Side-chain swaps in a minibinder against a Rhizobium ferritin-like protein

The target was a ferritin-like protein from Rhizobium, with this sequence: MTLVTVASCPAYQELLKKAGSVVANHFVAAYSNRMSIDETPAEMVARHVLEGERHLANQTALIERLRRMGLPTEGAEKFLERFYLLQAQHEEHMHRMSEECELGLRDKQGNLLPRHQP

The starting minibinder was: MSYEEKYDAAYEAYGAWADKIQGVDDPEEVLRIFEEHEDEIFEAFDEFLEANREFQEEEKRRARGE

Modelled complex:
């Protein structure tokens, strides 16, 4: 399986465009997007991936700050492991959703379609 | 708590801790704040990791028609 299917997901591409806006105005834009009742499953998963990338960057910067101050970094590094684990889960979720869309199990918004008899 | 509510709670716990040490120049103060909140943050985050796993397993079951 390749990452090409993730890159072709329309919801992911739309959120990549929004990421610049969110970064420039991140608390307001992130809260507004999060509070939208119209967020689709595909948009939610893409948002989690992008937010996870920001969390990784922020935690990495924190670790470097602790190091520059001569402080222990073990706790912050253990927490960074949590961010990596979560990011892997989010990316796996997006990849699986893209595969399910390709197989016709989900619509383009990421909603599961009824496929089975009873 | 719903999946998204657990997501928000974990992020809030992390953000509250990160905000408290932002701009603090005293190494002893940074360390004390870090140690004070460490357990809360790990607990909230581990809870969310489990919730995320459960949510994805439920979606897999729905995809199979279960």
């Amino acid at each position: 399986m390749t990452l090409v299917t993730v890159a072709s997901c329309p919801a992911y591409q739309e959120l990549l465009k929004k990421a610049g806006s969110v970064v420039a105005n991140h608390f307001v834009a992130a809260y507004s997007n999060r509070m939208s009742i119209d967020e689709t499953p595909a948009e939610m998963v893409a948002r989690h991936v992008l937010e996870g990338e920001r969390h990784l960057a922020n935690q990495t910067a924190l670790i470097e700050r602790l190091r520059r101050m001569g402080l222990p970094t073990e706790g912050a590094e253990k927490f960074l492991e949590r961010f990596y684990l979560l990011q892997a889960q989010h990316e796996e979720h997006m990849h699986r959703m893209s595969e399910e869309c390709e197989l016709g199990l989900r619509d383009k918004q990421g909603n599961l379609l009824p496929r089975h008899q009873p | 708590m719903s999946y998204e509510e657990k997501y928000d709670a974990a992020y809030e716990a992390y953000g509250a801790w990160a905000d408290k040490i932002q701009g603090v120049d005293d190494p002893e103060e940074v360390l004390r704040i870090f140690e004070e909140h460490e357990d809360e943050i790990f607990e909230a985050f581990d809870e969310f990791l489990e919730a995320n796993r459960e949510f994805q397993e439920e979606e897999k079951r729905r995809a199979r028609g279960e």

All structures and binding verdicts here came from computation, not experiment.

The first variant, p.Phe42Trp with p.Gln56Glu, was predicted to bind worse than the starting design, our baseline. Tryptophan kept phenylalanine's target neighbours, Lys78, Phe79 and Arg82. Glu56 gave up a hydrogen bond to the target's Gln89 backbone and bonded with its His93 and Arg96, apparently displacing the binder's own Glu59.

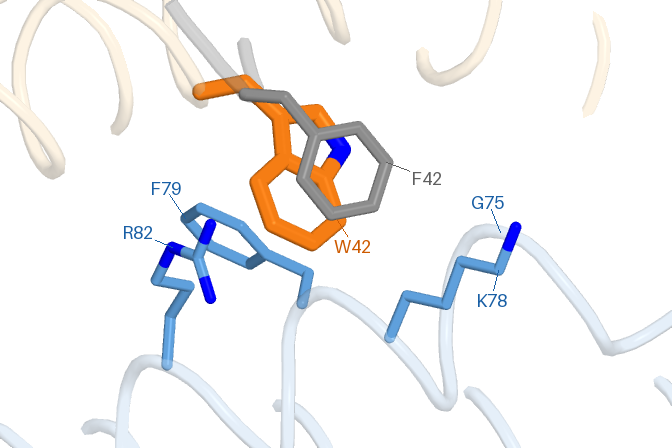
The p.Phe42Trp swap beside target Lys78, Phe79 and Arg82, with the old side chain gray, the new one orange and target residues blue. Throughout, dashed lines are the polar contacts of just the one model drawn; the description keeps to bonds found in a majority of the models.

Pairing p.Glu38Leu with p.Glu59Gln left predicted binding about the same. Position 38 only grazed target Gly75 either way. Gln59 traded salt bridges to target Arg96 and Arg106, and a bond to His93, for a hydrogen bond to Arg106, suggesting that its charge was dispensable.

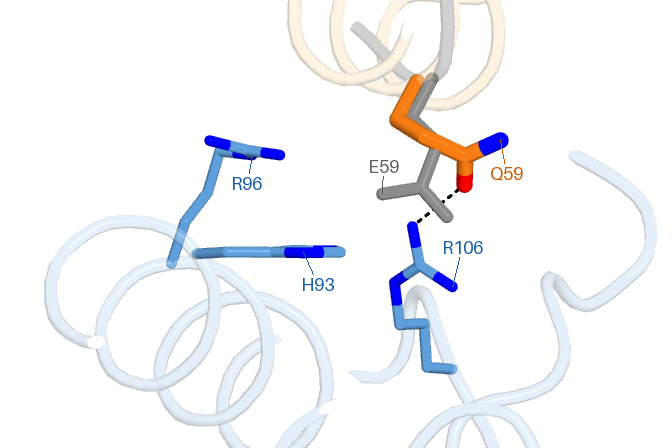
The p.Glu59Gln swap near target His93, Arg96 and Arg106.

Next, p.Glu4Pro with p.Pro27Gln was predicted to bind much like the baseline. Pro4 lost glutamate's links to target Arg47 and His48, while Gln27 kept target Met69 but lost Leu71. The binder shifted, and its Tyr7 and Tyr11 took over contacts from Tyr3, perhaps compensating.

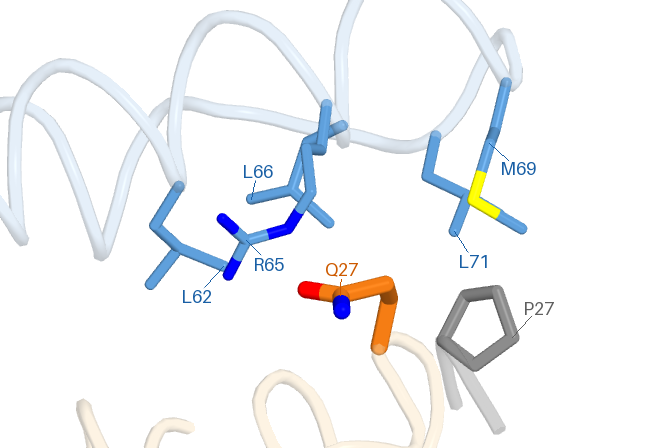
The p.Pro27Gln swap near target Met69 and Leu71, with the old binder overlaid on the new pose.

The variant combining p.Glu4Tyr and p.Asp46Tyr was predicted to bind far worse. The original acids had formed salt bridges with target Arg47 and Arg82, respectively, and the new binder could not be placed reliably. Since losing Glu4 had just been tolerated, the lost Asp46 bridge or either tyrosine's bulk seemed the likelier cause.

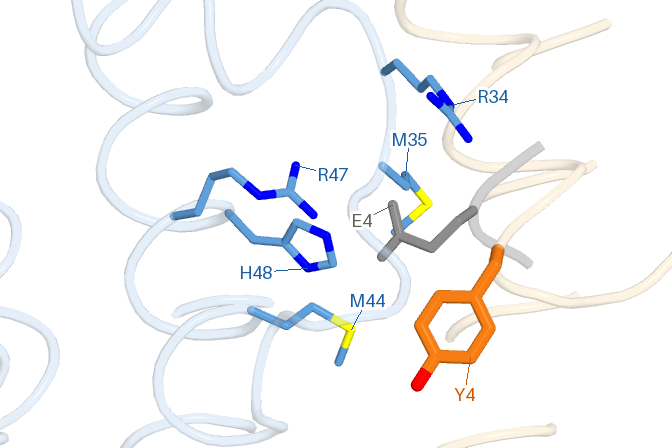
The p.Glu4Tyr swap with target Met44, Arg47 and His48.

With p.Asp25Tyr and p.Gln56Glu, the design was predicted to bind worse. Tyr25, in the binder's loop, merely brushed target Arg65 and Met69. Glu56 again exchanged the target's Gln89 backbone for its Arg96, and binder Glu59 again lost bonds, casting suspicion on the shared swap.

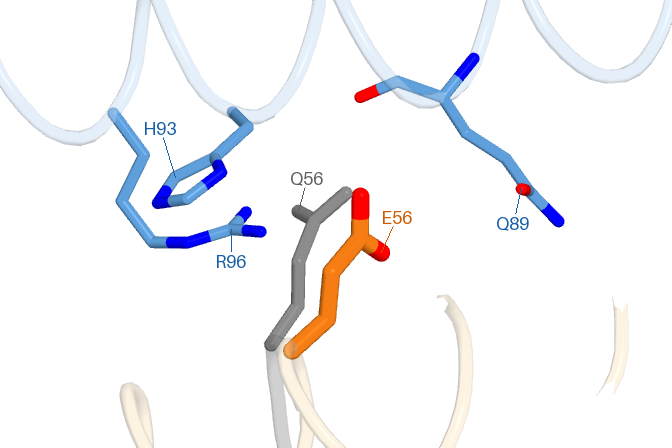
The p.Gln56Glu swap beside target Gln89, His93 and Arg96.

On its own, p.Ile21Val made little difference to predicted binding. Isoleucine had rested against target Leu62, with a backbone hydrogen bond to target Arg65. The shorter valine held no lasting contact, so those interactions appeared to matter little.

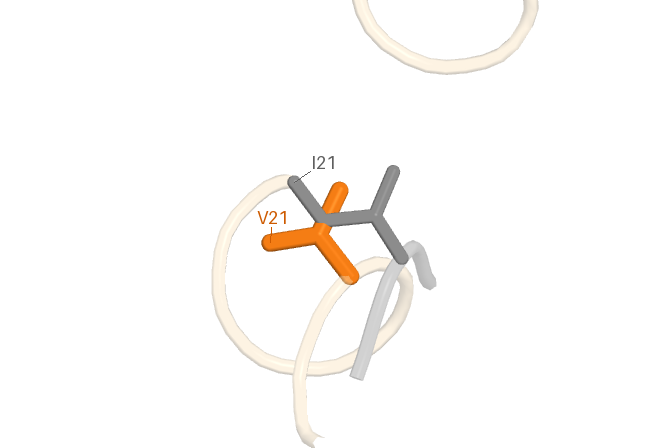
The p.Ile21Val swap, with the old binder overlaid on the new pose and no target residue close enough to draw.

The variant with p.Asp8Leu and p.Ala18Val was predicted to bind far better, and became the baseline. Asp8 had only skimmed target Arg34, and Ala18 had lacked a steady partner. Now Leu8 met target Met35, and Val18 nestled against target His55 and Phe83. The binder shifted, engaging its Tyr7 and Tyr11 further while releasing Tyr3. Burying more nonpolar surface plausibly helped, though neither swap was tested alone.

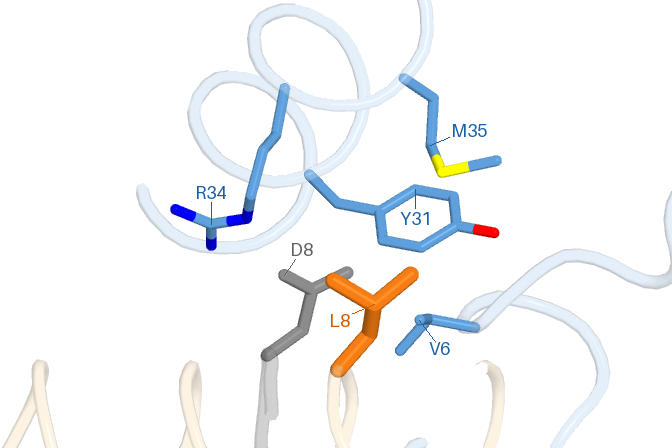
The p.Asp8Leu swap near target Arg34 and Met35, with the old binder overlaid on the new pose.

A single swap, p.Phe45Ala, gave a design predicted to bind better, and was carried forward. Alanine kept the contact with target Arg82 but lost Phe83. Meanwhile, binder Tyr14, Val18 and Ile21 all reached target Phe79. Removing a large ring from the second helix may have let the first settle onto this aromatic patch.

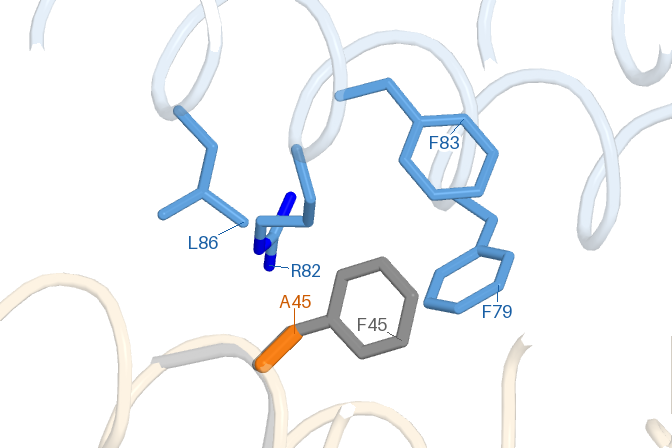
The p.Phe45Ala swap among target Phe79, Arg82, Phe83 and Leu86.

Predicted binding held level for p.Leu31Phe with p.Glu59Asp, so the baseline stayed. Phe31 retained target Pro72 but lost Leu66 and Leu71. Asp59 kept glutamate's partners and added a salt bridge to target Arg96, but sat near the target's negatively charged Glu100. Gains and losses may have cancelled.

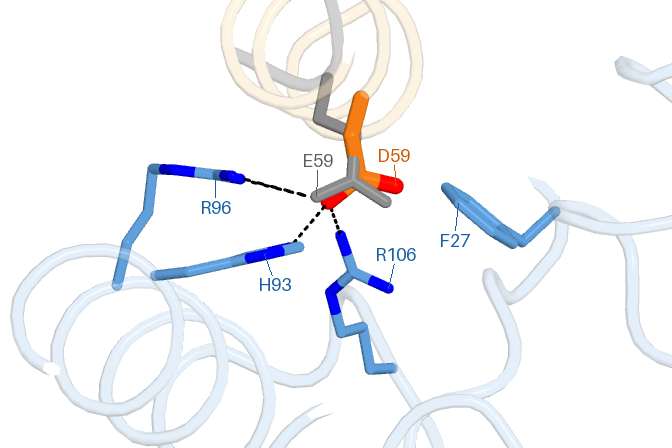
The p.Glu59Asp swap near target His93, Arg96 and Arg106.

Then came p.Tyr14Val with p.Gln22His, predicted to bind about as well as the baseline and not kept. Val14 largely withdrew from target Phe79, Phe83 and Leu86. His22 lost glutamine's hydrogen bonds to target His55 and Asn58 but lay against both, as well as Gln59 and Phe83, possibly making up the difference.

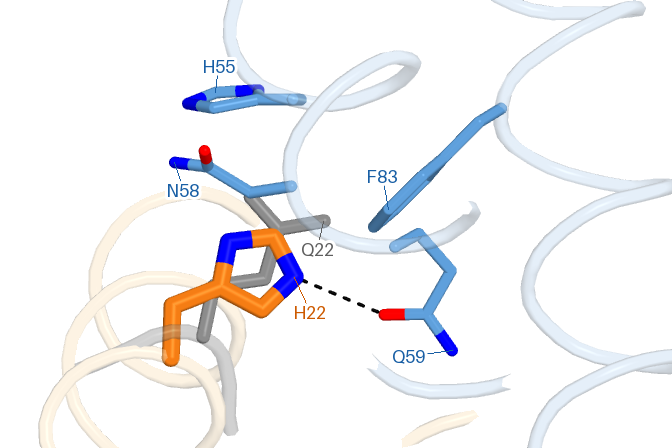
The p.Gln22His swap among target His55, Asn58, Gln59 and Phe83, with the old binder overlaid on the new pose.

Together, p.Tyr11Gln and p.Lys60Tyr produced a variant predicted to bind far worse. Tyr11 had leaned on target His48 and hydrogen-bonded to Arg47 and Glu51. In a shifted pose, Gln11 turned to target His55, which binder Val18 no longer reached. Tyr60 stayed against target Arg96, as lysine had. The contacts implicated position 11, although its effect was not isolated.

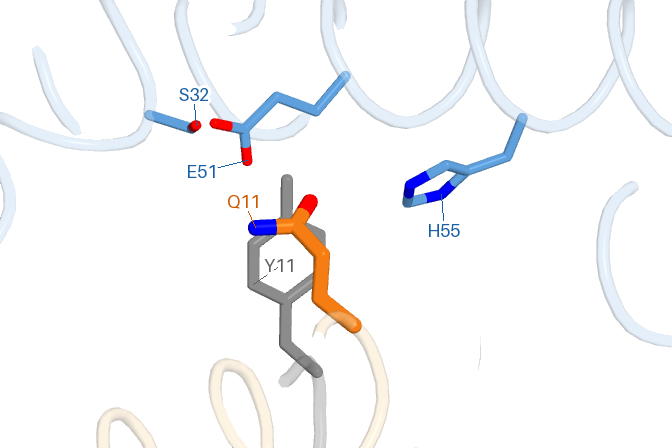
The p.Tyr11Gln swap near target Glu51 and His55, with the old binder overlaid on the new pose.

For p.Tyr3Phe with p.Val24Ala, predicted binding was essentially unchanged, and neither was adopted. Neither position held the target steadily before or after, which probably explained the tolerance.

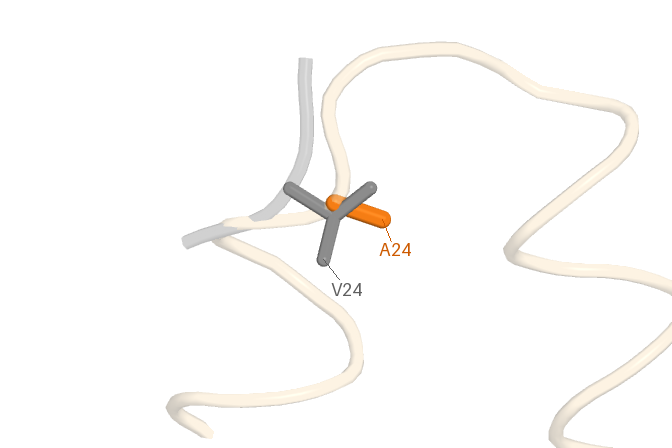
The p.Val24Ala swap, with no target residue close enough to draw.

The pairing of p.Glu4Leu and p.Phe48Val was predicted to bind better, and became the baseline. Glu4 had by then lost its partners, whereas leucine found a nonpolar match in target Met44. Val48 kept target Leu86 and let go of His90. Binder Phe55 also reached Met44, so better coverage of that methionine was a plausible reason, though the swaps' contributions could not be separated.

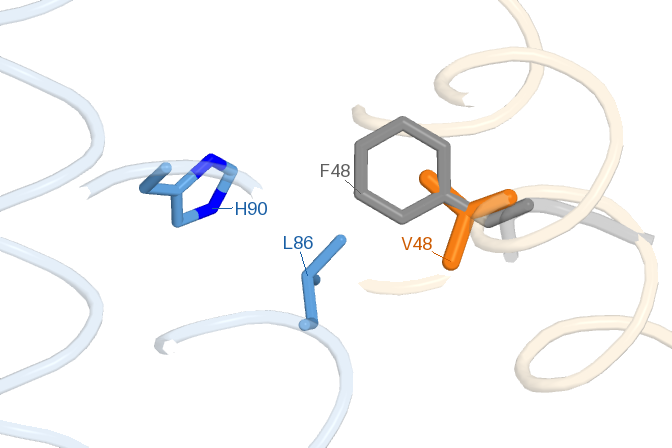
The p.Phe48Val swap beside target Leu86 and His90.

A variant carrying p.Gln56Glu and p.Ala63Arg was predicted to bind worse. Where alanine had made only glancing contact, Arg63 formed a salt bridge with target Glu100 and touched Leu105. Glu56, however, lost glutamine's hold on target Gln89, His93 and Arg96. The missing Gln89 backbone bond was common to every Glu56 variant and offered a likely explanation: glutamine can donate a hydrogen bond to a carbonyl, and charged glutamate cannot.

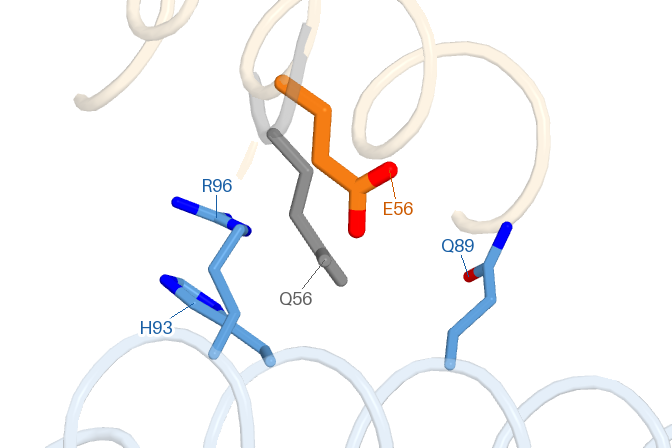
The p.Gln56Glu swap with target Gln89, His93 and Arg96.

Combining p.Ala9Glu with p.Ala63Gly scarcely moved predicted binding, and the baseline stood. Glu9 gained only a fleeting touch of target Arg34, and Gly63 just grazed target Leu112. Both positions seemed peripheral.

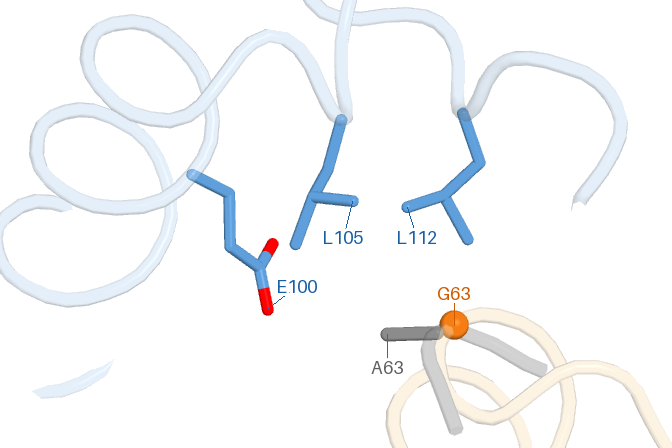
The p.Ala63Gly swap near target Glu100, Leu105 and Leu112.

With p.Leu31Val and p.Phe34Tyr, predicted binding was on a par with the baseline. Tyr34 preserved the ring's contacts with target Gly75, Ala76 and Phe79 and added a hydrogen bond to target Gln59. The smaller Val31 lost target Leu71, perhaps offsetting that gain.

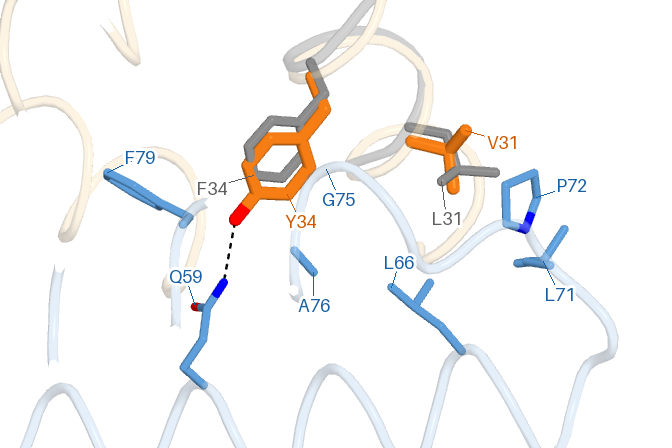
The p.Phe34Tyr and p.Leu31Val swaps among target Gln59, Leu71, Pro72 and Phe79.

The best design overall carried p.Glu4Leu, p.Asp8Leu, p.Ala18Val, p.Phe45Ala and p.Phe48Val. It was predicted to bind far better than the start, with a confidently modelled interface. Its sequence was: MSYLEKYLAAYEAYGAWVDKIQGVDDPEEVLRIFEEHEDEIFEAADEVLEANREFQEEEKRRARGE

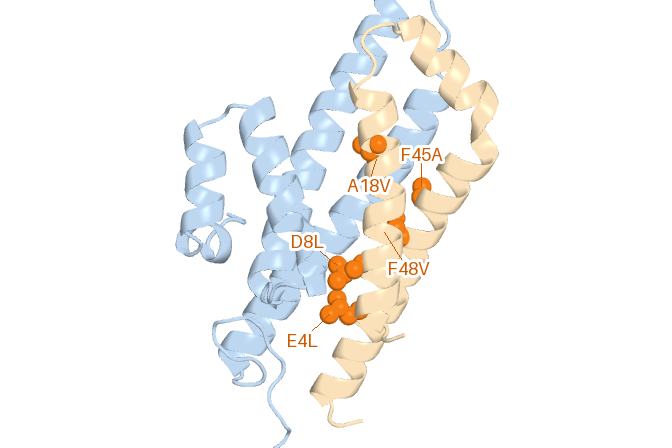
The whole final complex, with the target pale blue, the binder pale orange and side chains that differ from the start as orange spheres.

So what did this target want? The predictions favored well-fitted nonpolar side chains around its Phe79, Phe83 and Leu86: rings at binder positions 14, 34 and 42, aliphatic residues at 18, 41, 48 and 49, and a small alanine at 45. Leucines at binder positions 4 and 8 each arrived in a favorable pair, although Leu8 held no steady contact in the final model.

Around that core, the predictions favored specific polar partners: binder Tyr11 at target His48 and Glu51, binder Asp46 opposite target Arg82, and binder Gln56 at the target's Gln89 backbone. They argued against phenylalanine at 45 and, on the evidence of paired swaps only, against glutamate at 56, glutamine at 11 with tyrosine at 60, and tyrosines at 4 and 46 together.